User: The target is D-alanine--D-alanine ligase from Acropora cervicornis, possibly just one domain, and the design is a 66-residue minibinder.

Target: MDKLKTRNTLLADQSVPCAEGFVHHKGDSVTLGKVFYPCVVKASKGEDTKGVRLAKDQQSFLAALEHALSFSDQVIVERFIEGREIRCAVVESVRTGQLKALSCIEYNVRQDDIRKTEDKLMLNEMGLPLGKMKVENWFLDPAKDGDLISRIQHYSCQAFKALGLKDFGIFDFRVDHNGSPFLLECNLFCSFGPQSVLNAIAKDSGFTDKELFDLMVDNALLRRKKPLNGFPYSKKLIDA

Starting design: MSEEARNYFNYIVEVLRYNGVDISDLDVDEVDNFDLKIEQQGDRKLYEFFFFDKDGNLLRSIKLLL

Predicted starting complex, target first:
């Protein structure tokens, strides 16, 4: 999903907090008086953190803008939110019609900087992702962060609905020093492998290793109205 | 791989066969690790399966649109 389209949809819906900002189009005049610092400059198209830079002043902003324009004709400029970085996943059951927000996981990244590509994934010898995060992470503790967990899970479900997503959605938030969460992005591409962050989230949320995958297949078959007879999957996951 | 991971892998093989994917060229006993990536594509999802031997060499990759 295009980062700009996602942002515009969420801003129009107004149910999910997003960082303040604006869009710069290639060839537009730069209105420096409206730039707030620190800010994040991100290409609307690009993988992971490619074309994404933090800018703390006008000189670094102009450099970050030029860099982002090398990836896309449209660039998003947003207020940088200093604080914690937290992920929440949402899954859907077609059989029950229910959404379920899963456990929240926090990444051990600098609160005053953006998370970088080198912090994200482990790779095998062939350069293929193993779905495993390089950076240390932990699940939020309900005793300490229960209200924050509830708010992030709520906003994740709202974003899922507002974006018209089906089956799963992965939402990354930044939580400022006042405890206010802001949605940074929605990830539409995710590893479901046994060593993935998503599978770790699923296990903490009460799923077995394969049950999220089973849910995705069950949803696909039900949406396409394919017969389930003769398919060797567990009915318990779907009915629970 | 662990017993839990082996159960997950075996279930993936069943799903692939149910969907008519020919995996006769994959030696299931040689598979030591795997990954699965799922991407939103409108009403359907692109499933990408990656199967690796004990040395981390890619034995096979498979795309399935569900």
């Amino acid at each position: 999903m295009d980062k700009l389209k996602t942002r515009n949809t969420l801003l129009a819906d107004q149910s999910v907090p997003c960082a303040e900002g604006f869009v710069h189009h290639k060839g537009d005049s730069v209105t420096l008086g409206k730039v707030f610092y620190p800010c994040v400059v991100k290409a609307s198209k690009g993988e992971d953190t490619k074309g994404v830079r933090l800018a703390k002043d006008q000189q670094s902003f102009l450099a970050a803008l030029e860099h982002a324009l090398s990836f896309s004709d449209q660039v998003i400029v947003e207020r940088f939110i200093e604080g914690r970085e937290i992920r929440c996943a949402v899954v859907e059951s077609v059989r029950t019609g229910q959404l379920k927000a899963l456990s929240c996981i926090e990444y051990n990244v600098r609160q005053d900087d953006i998370r970088k590509t080198e912090d994200k994934l482990m790779l095998n010898e062939m350069g293929l992702p193993l779905g495993k995060m390089k950076v240390e992470n932990w699940f939020l503790d309900p005793a300490k962060d229960g209200d924050l967990i509830s708010r992030i899970q709520h906003y994740s479900c709202q974003a899922f609905k507002a974006l018209g997503l089906k089956d799963f959605g992965i939402f990354d938030f930044r939580v400022d020093h006042n405890g206010s969460p802001f949605l940074l992005e929605c990830n539409l591409f995710c590893s479901f492998g046994p060593q993935s962050v998503l599978n770790a989230i699923a296990k903490d949320s009460g799923f077995t290793d394969k049950e999220l995958f089973d849910l995705m297949v069950d949803n696909a078959l039900l949406r396409r109205k394919k017969p389930l007879n003769g398919f060797p999957y567990s009915k318990k996951l779907i009915d629970a | 791989m662990s017993e839990e991971a082996r159960n997950y892998f075996n279930y993936i093989v069943e799903v692939l066969r149910y969907n008519g994917v020919d995996i006769s060229d994959l030696d299931v006993d040689e598979v030591d690790n795997f990954d699965l990536k799922i991407e939103q594509q409108g009403d359907r999802k692109l499933y990408e399966f990656f199967f690796f031997d004990k040395d981390g060499n890619l034995l096979r990759s498979i795309k399935l649109l569900l």

How does it sit?

Model: Every structure here is computed, and each binding change reflects a prediction of that variant's interface, not a measurement. The binder's first strand pairs backbone to backbone with the target's L188, C190 and F192. Its helix lays Y8, Y11, I12 and V15 against the target's F213, and its second strand reaches the target's D167 and M216. Each step alters the current lead, initially this design, and swapped residues always belong to the binder.

User: Helix residue E4 forms a salt bridge with the target's K203 and rests against its like-charged D209. Is E4->Y expected to increase affinity?

Model: No; a large decrease is expected. Y4 meets the target's K203, T208 and D209, but the pose shifts and the binder's Y8, Y11 and K37 each lose a contact. The ring may be too bulky here.

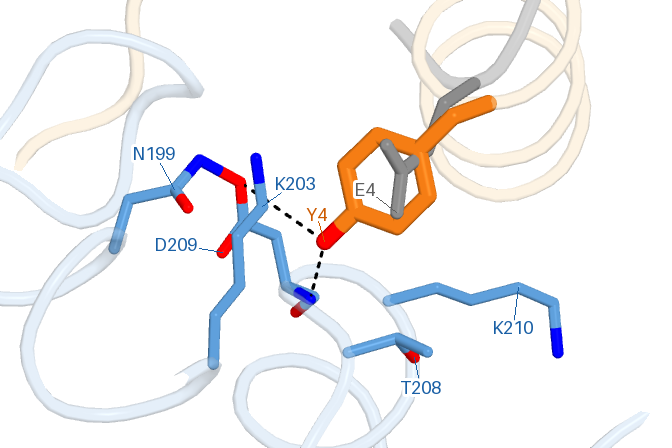
E4->Y near the target's K203, T208 and D209, with the old side chain gray, the new one orange and target residues blue. Dashes in these pictures mark polar contacts in a single prediction; the description keeps to bonds found in a majority of the models.

User: On the strands, L36 touches the target's F192 and F213, Q40 hydrogen-bonds to its K166, F168 and L188, and K45 pairs with its D167. Is binding diminished with L36->S, Q40->M and K45->V?

Model: Yes, diminished in the prediction. S36 keeps only its backbone bond, M40 just touches the target's D167, and V45 meets its A220. Lost packing and hydrogen bonds could both contribute.

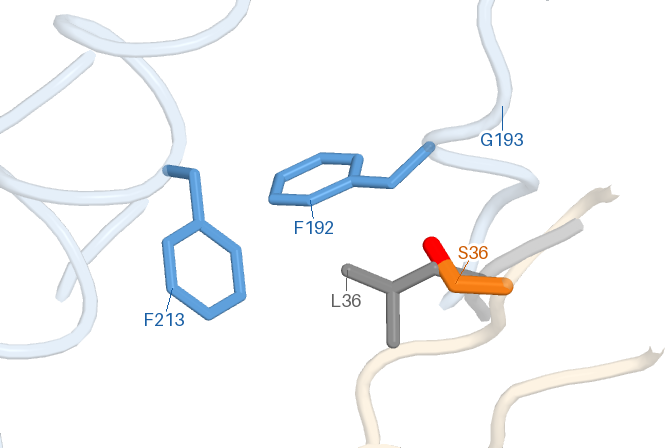
L36->S beside the target's F192 and F213.

User: Besides E4 with its salt bridge, the helix has E14 grazing the target's F231 and P232, and Y18 contacting its P227 and F231. Do E4->R, E14->V and Y18->P make a stronger partner?

Model: No, a much weaker one is predicted, with no reliable placement. Arginine might repel the target's K203 and proline might distort the helix, but neither effect is isolated.

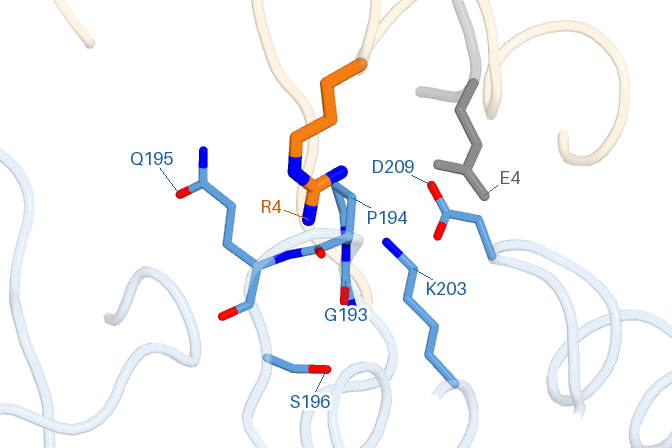
E4->R near the target's K203 and D209, with the variant laid onto the earlier pose.

User: Say we engineer in E4->M, Y8->R and G56->R. E4 pairs with the target's K203, Y8 bonds to its F192 backbone amid P194, D209, K210 and F213, and loop residue G56 has no lasting contact. Gain, loss, or no real change?

Model: A large predicted loss, and the pose is too uncertain to read. Removing the well-embedded Y8 ring is one plausible cause.

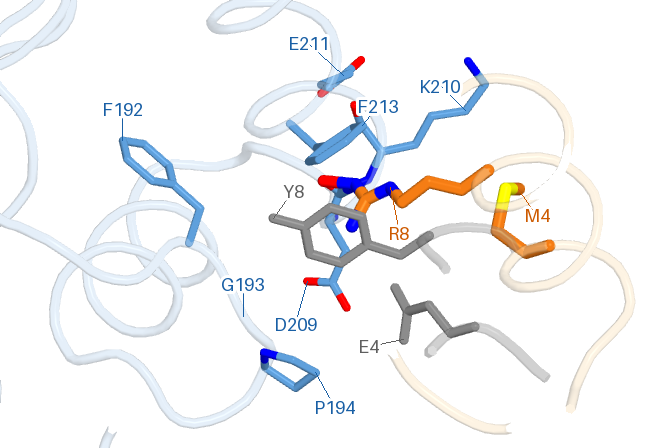
Y8->R and E4->M near the target's F192, P194, D209 and F213.

User: V15 touches the target's F213, V217 and F231, loop residue D43 pairs with its K166, and R44 lies near its R224. How do V15->A, D43->S and R44->D affect recognition?

Model: Predicted recognition looks essentially the same, so the lead stands. A15 retains only the target's F213 and S43 loses its salt bridge, while D44 forms one with the target's R224. These effects may cancel.

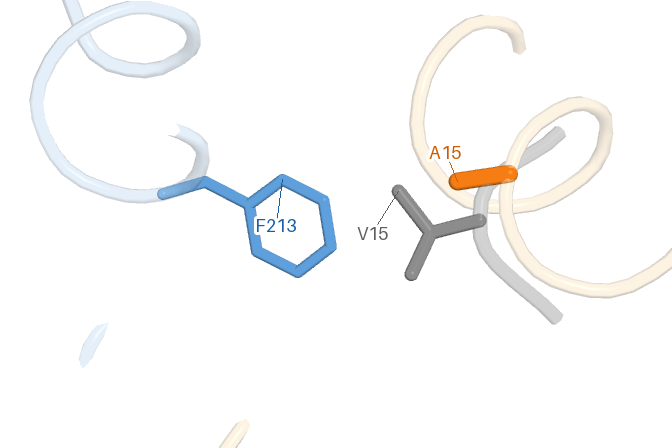
V15->A beside the target's F213, with the old binder laid onto the new pose.

User: Returning to E4, beside the target's K203 and D209, is E4->F expected to increase affinity?

Model: No; a large decrease is expected. F4 lies against the target's P194 and D209, and the binder's Y8 loses touch with D209. Together with the tyrosine result, this suggests an aromatic ring disturbs how the helix seats.

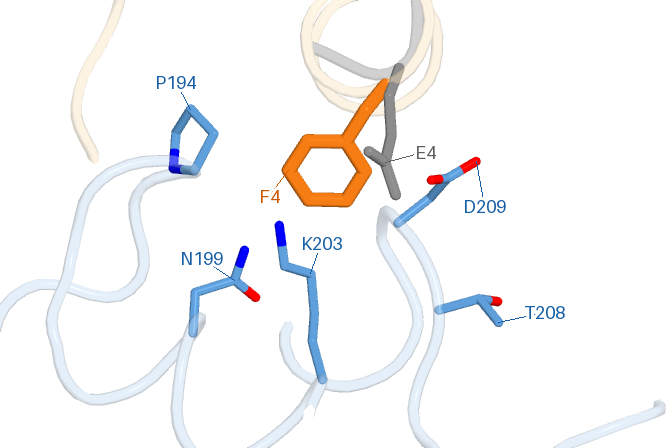
E4->F among the target's P194, K203 and D209.

User: K37, on the first strand, lies against the target's P129 and F189. Is binding diminished in the K37->L variant?

Model: No; predicted binding is greatly enhanced, and this becomes the current lead. L37 keeps both contacts and adds the target's S191, while the binder's F50 now reaches P129. Proline and phenylalanine offer a nonpolar surface, which leucine can probably cover without the cost of shielding a charge from water.

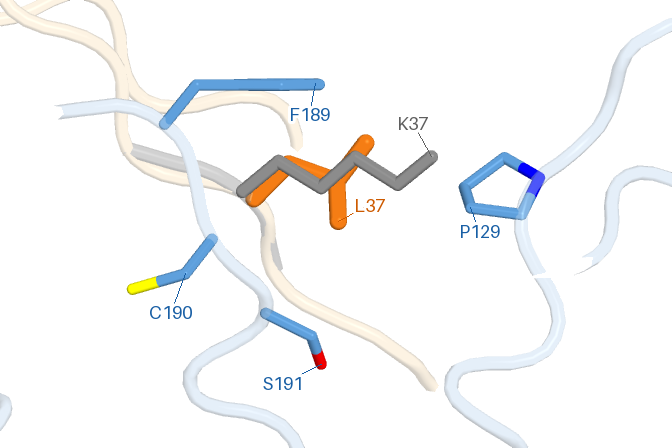
K37->L beside the target's P129, F189 and S191.

User: Y18 now touches the target's L221, P227 and G230 to P232, L36 its F192 and F213, and L37 its P129, F189 and S191. Do Y18->D, L36->M and L37->F give a stronger partner?

Model: No, a weaker one is predicted. D18 has no lasting contact, F37 loses the target's P129, and M36 keeps leucine's partners. The missing Y18 ring may matter, though three swaps share the result.

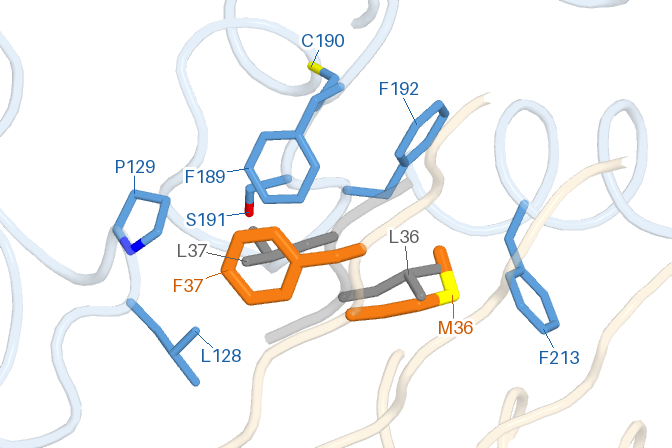
L36->M and L37->F near the target's P129, F189, F192 and F213.

User: K45 forms a salt bridge with the target's D167, bonds to its K166 backbone and touches F168. With K45->L, gain, loss, or no real change?

Model: No real change is predicted, so K45 stays. L45 rests against the target's D167 and M216. The salt bridge appears dispensable, perhaps because new packing compensates.

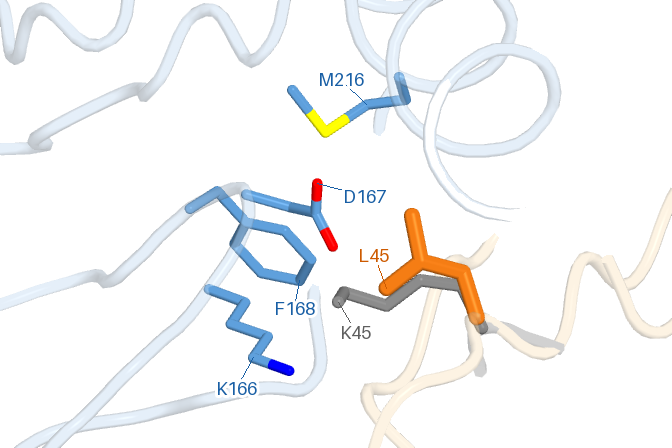
K45->L near the target's K166, D167, F168 and M216.

User: I62, on the third strand, has no consistent target contact. What does I62->Y do to recognition?

Model: It looks essentially the same in the prediction, and the swap is not kept. Y62 also stays clear of the target, which probably explains the lack of effect.

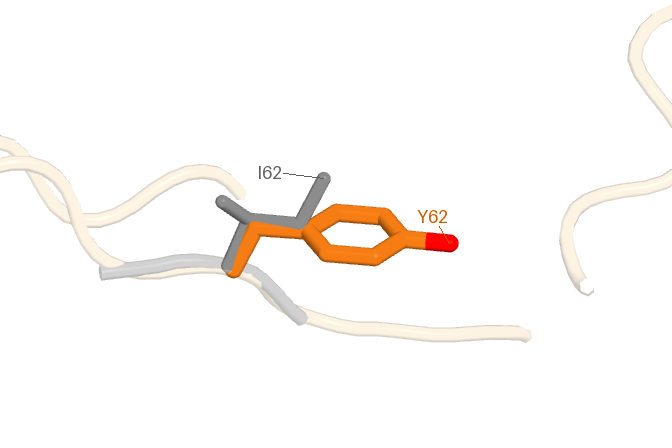
I62->Y, with no target residue close enough to draw.

User: N7 brushes the target's K210, V15 sits against its F213, V217 and F231, and L37 covers its P129, F189 and S191. Are N7->E, V15->M and L37->N expected to increase affinity?

Model: No; a decrease is expected. E7 finds no partner, M15 loses the target's F231, and N37 retains only F189. A polar amide may suit that nonpolar patch poorly, although the swap is not isolated.

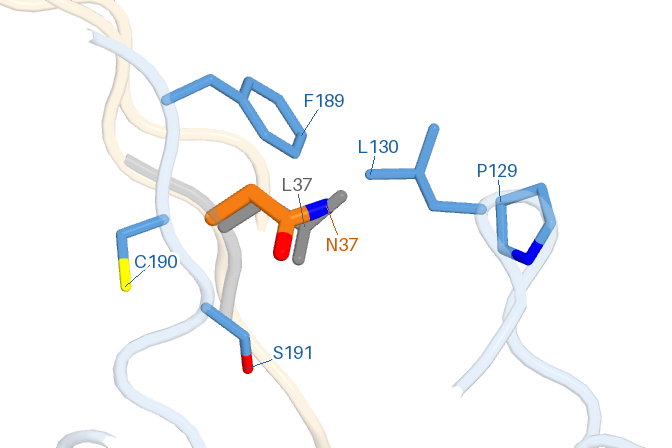
L37->N near the target's P129, F189 and S191.

User: Y8 bonds to the target's F192 backbone, Y18 to its P227 backbone, and F34 touches its P194. Is binding diminished with Y8->W, Y18->F and F34->Y?

Model: Yes, sharply diminished in the model. Both hydrogen bonds disappear, W8 loses the target's P194, and F18 retains only its F231. Y34 still meets P194. The tyrosine hydroxyls may supply something that rings alone cannot, though tryptophan's bulk could also contribute.

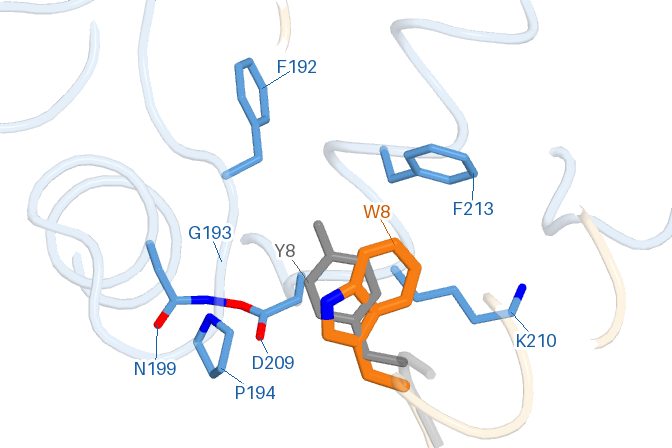
Y8->W among the target's F192, P194, D209 and F213.

User: Y8 spans the target's F192, P194, D209, K210 and F213, L37 covers its P129 and F189, and L65 skims its R224. Do Y8->E, L37->F and L65->I make a stronger partner?

Model: No, a weaker one is predicted. E8 loses the backbone bond and the target's P194 and F213, and brings negative charge near its D209. F37 adds the target's G131, while I65 remains peripheral. Position 8 seems the likeliest cause.

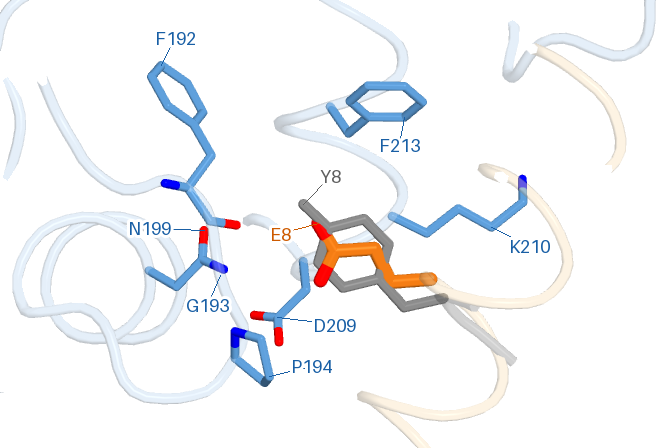
Y8->E near the target's F192, D209, K210 and F213.

User: E39, on the first strand, leans on the target's F189. Say we make E39->L. Gain, loss, or no real change?

Model: No real change is predicted, and E39 stays. L39 touches the same ring and nothing new, so a greasier side chain apparently adds little here.

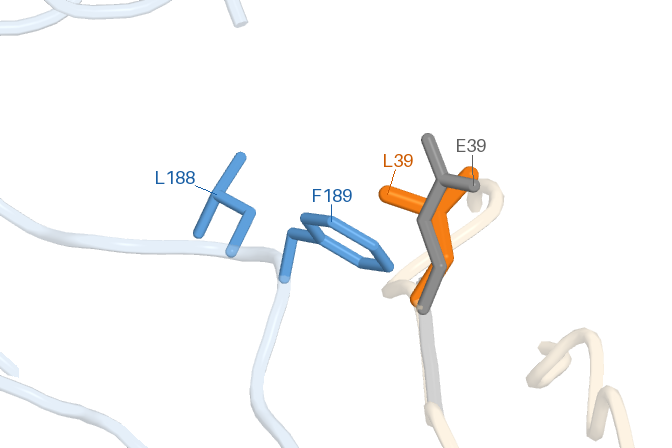
E39->L beside the target's L188 and F189.

User: A5 grazes the target's P194 and D209, L36 touches its F192 and F213, and K45 contacts its K166, D167 and F168. How do A5->S, L36->V and K45->N affect recognition?

Model: Predicted recognition improves, and all three join the current lead. S5 remains marginal, V36 keeps the backbone bond and the F213 contact, and N45 hydrogen-bonds to the target's D167. The binder's N33 also reaches the target's L130 and Q195. Valine favors strands and may help this one settle, but no single swap can take the credit.

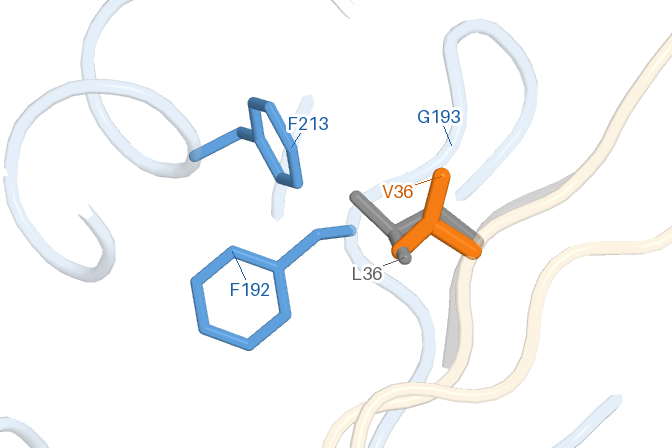
L36->V beside the target's F192 and F213.

User: E4 now bonds to the target's D209 backbone as well as pairing with its K203. Is E4->Q expected to increase affinity?

Model: No; no change is expected, so E4 stays. Q4 loses both interactions and only grazes D209. The salt bridge therefore seems optional in this lead, suggesting that the aromatic swaps suffered more from bulk or shape than from lost charge.

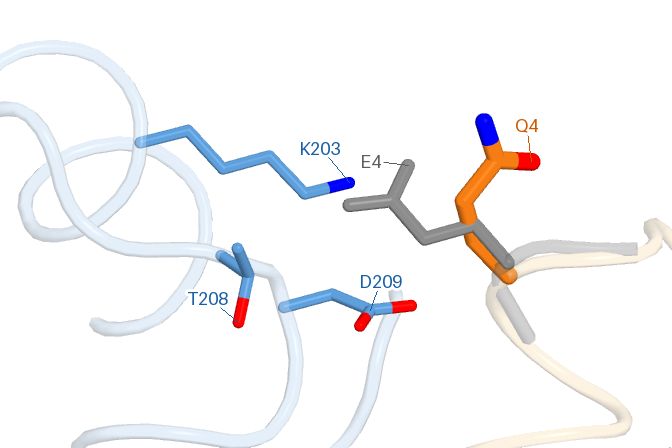
E4->Q near the target's K203, T208 and D209.

User: Helix residue N19 only just reaches the target's K226. Is binding diminished in the N19->D variant?

Model: No, predicted binding is undiminished, but no better, and the swap is dropped. D19 forms no lasting contact, so the nearby lysine apparently offers no useful salt bridge.

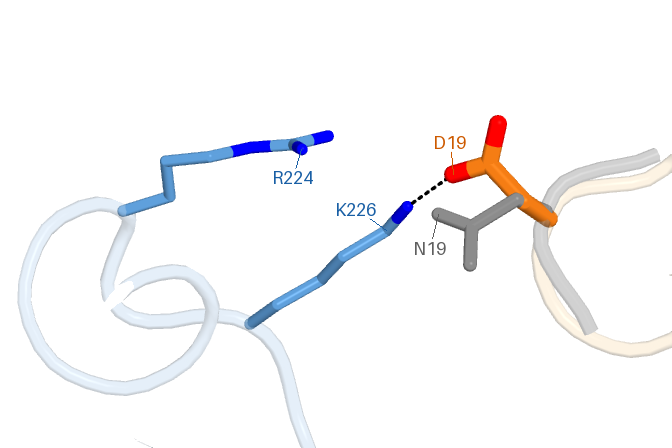
N19->D near the target's R224 and K226.

User: Which design comes out best, and what does this target want?

Model: The best carries K37->L together with A5->S, L36->V and K45->N. It is predicted to bind far better than the start, with a confidently modelled interface.

Final design: MSEESRNYFNYIVEVLRYNGVDISDLDVDEVDNFDVLIEQQGDRNLYEFFFFDKDGNLLRSIKLLL

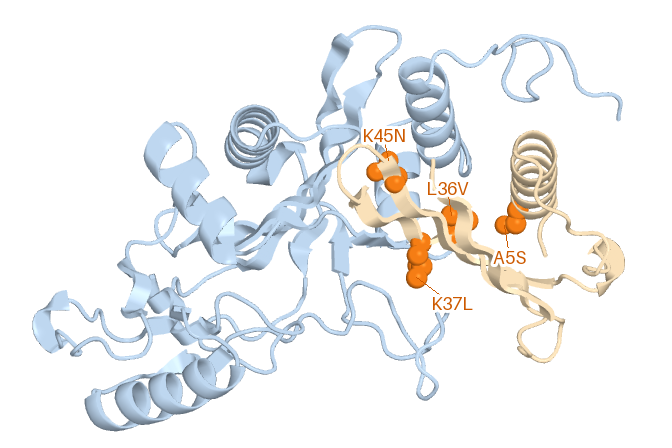
The final complex, with the target pale blue, the binder pale orange and side chains that differ from the start as orange spheres.

The predictions favor a binder strand whose positions 36, 38 and 40 pair with the target's F192, C190 and L188. The clearest preference is leucine over lysine at binder position 37, on the nonpolar surface around the target's F189. The best design also has valine at 36, isoleucine at 38 and a hydrogen-bonding glutamine at 40, though their individual value is untested.

The target's F213 is the hub for nonpolar packing, met by the binder's Y8, Y11, I12, V15, V36, Y47 and F49. The predictions favor keeping tyrosines at binder positions 8 and 18, where each packs and bonds to the target's backbone. Every variant replacing either fares worse, although always alongside other swaps.

Binder position 4 accepts glutamate or glutamine, while tyrosine and phenylalanine are best avoided there. Position 45 needs no positive charge, and the swaps at 19, 39 and 62 bring no predicted benefit. Overall, the predictions favor well-fitted nonpolar packing and backbone hydrogen bonds over salt bridges at the rim.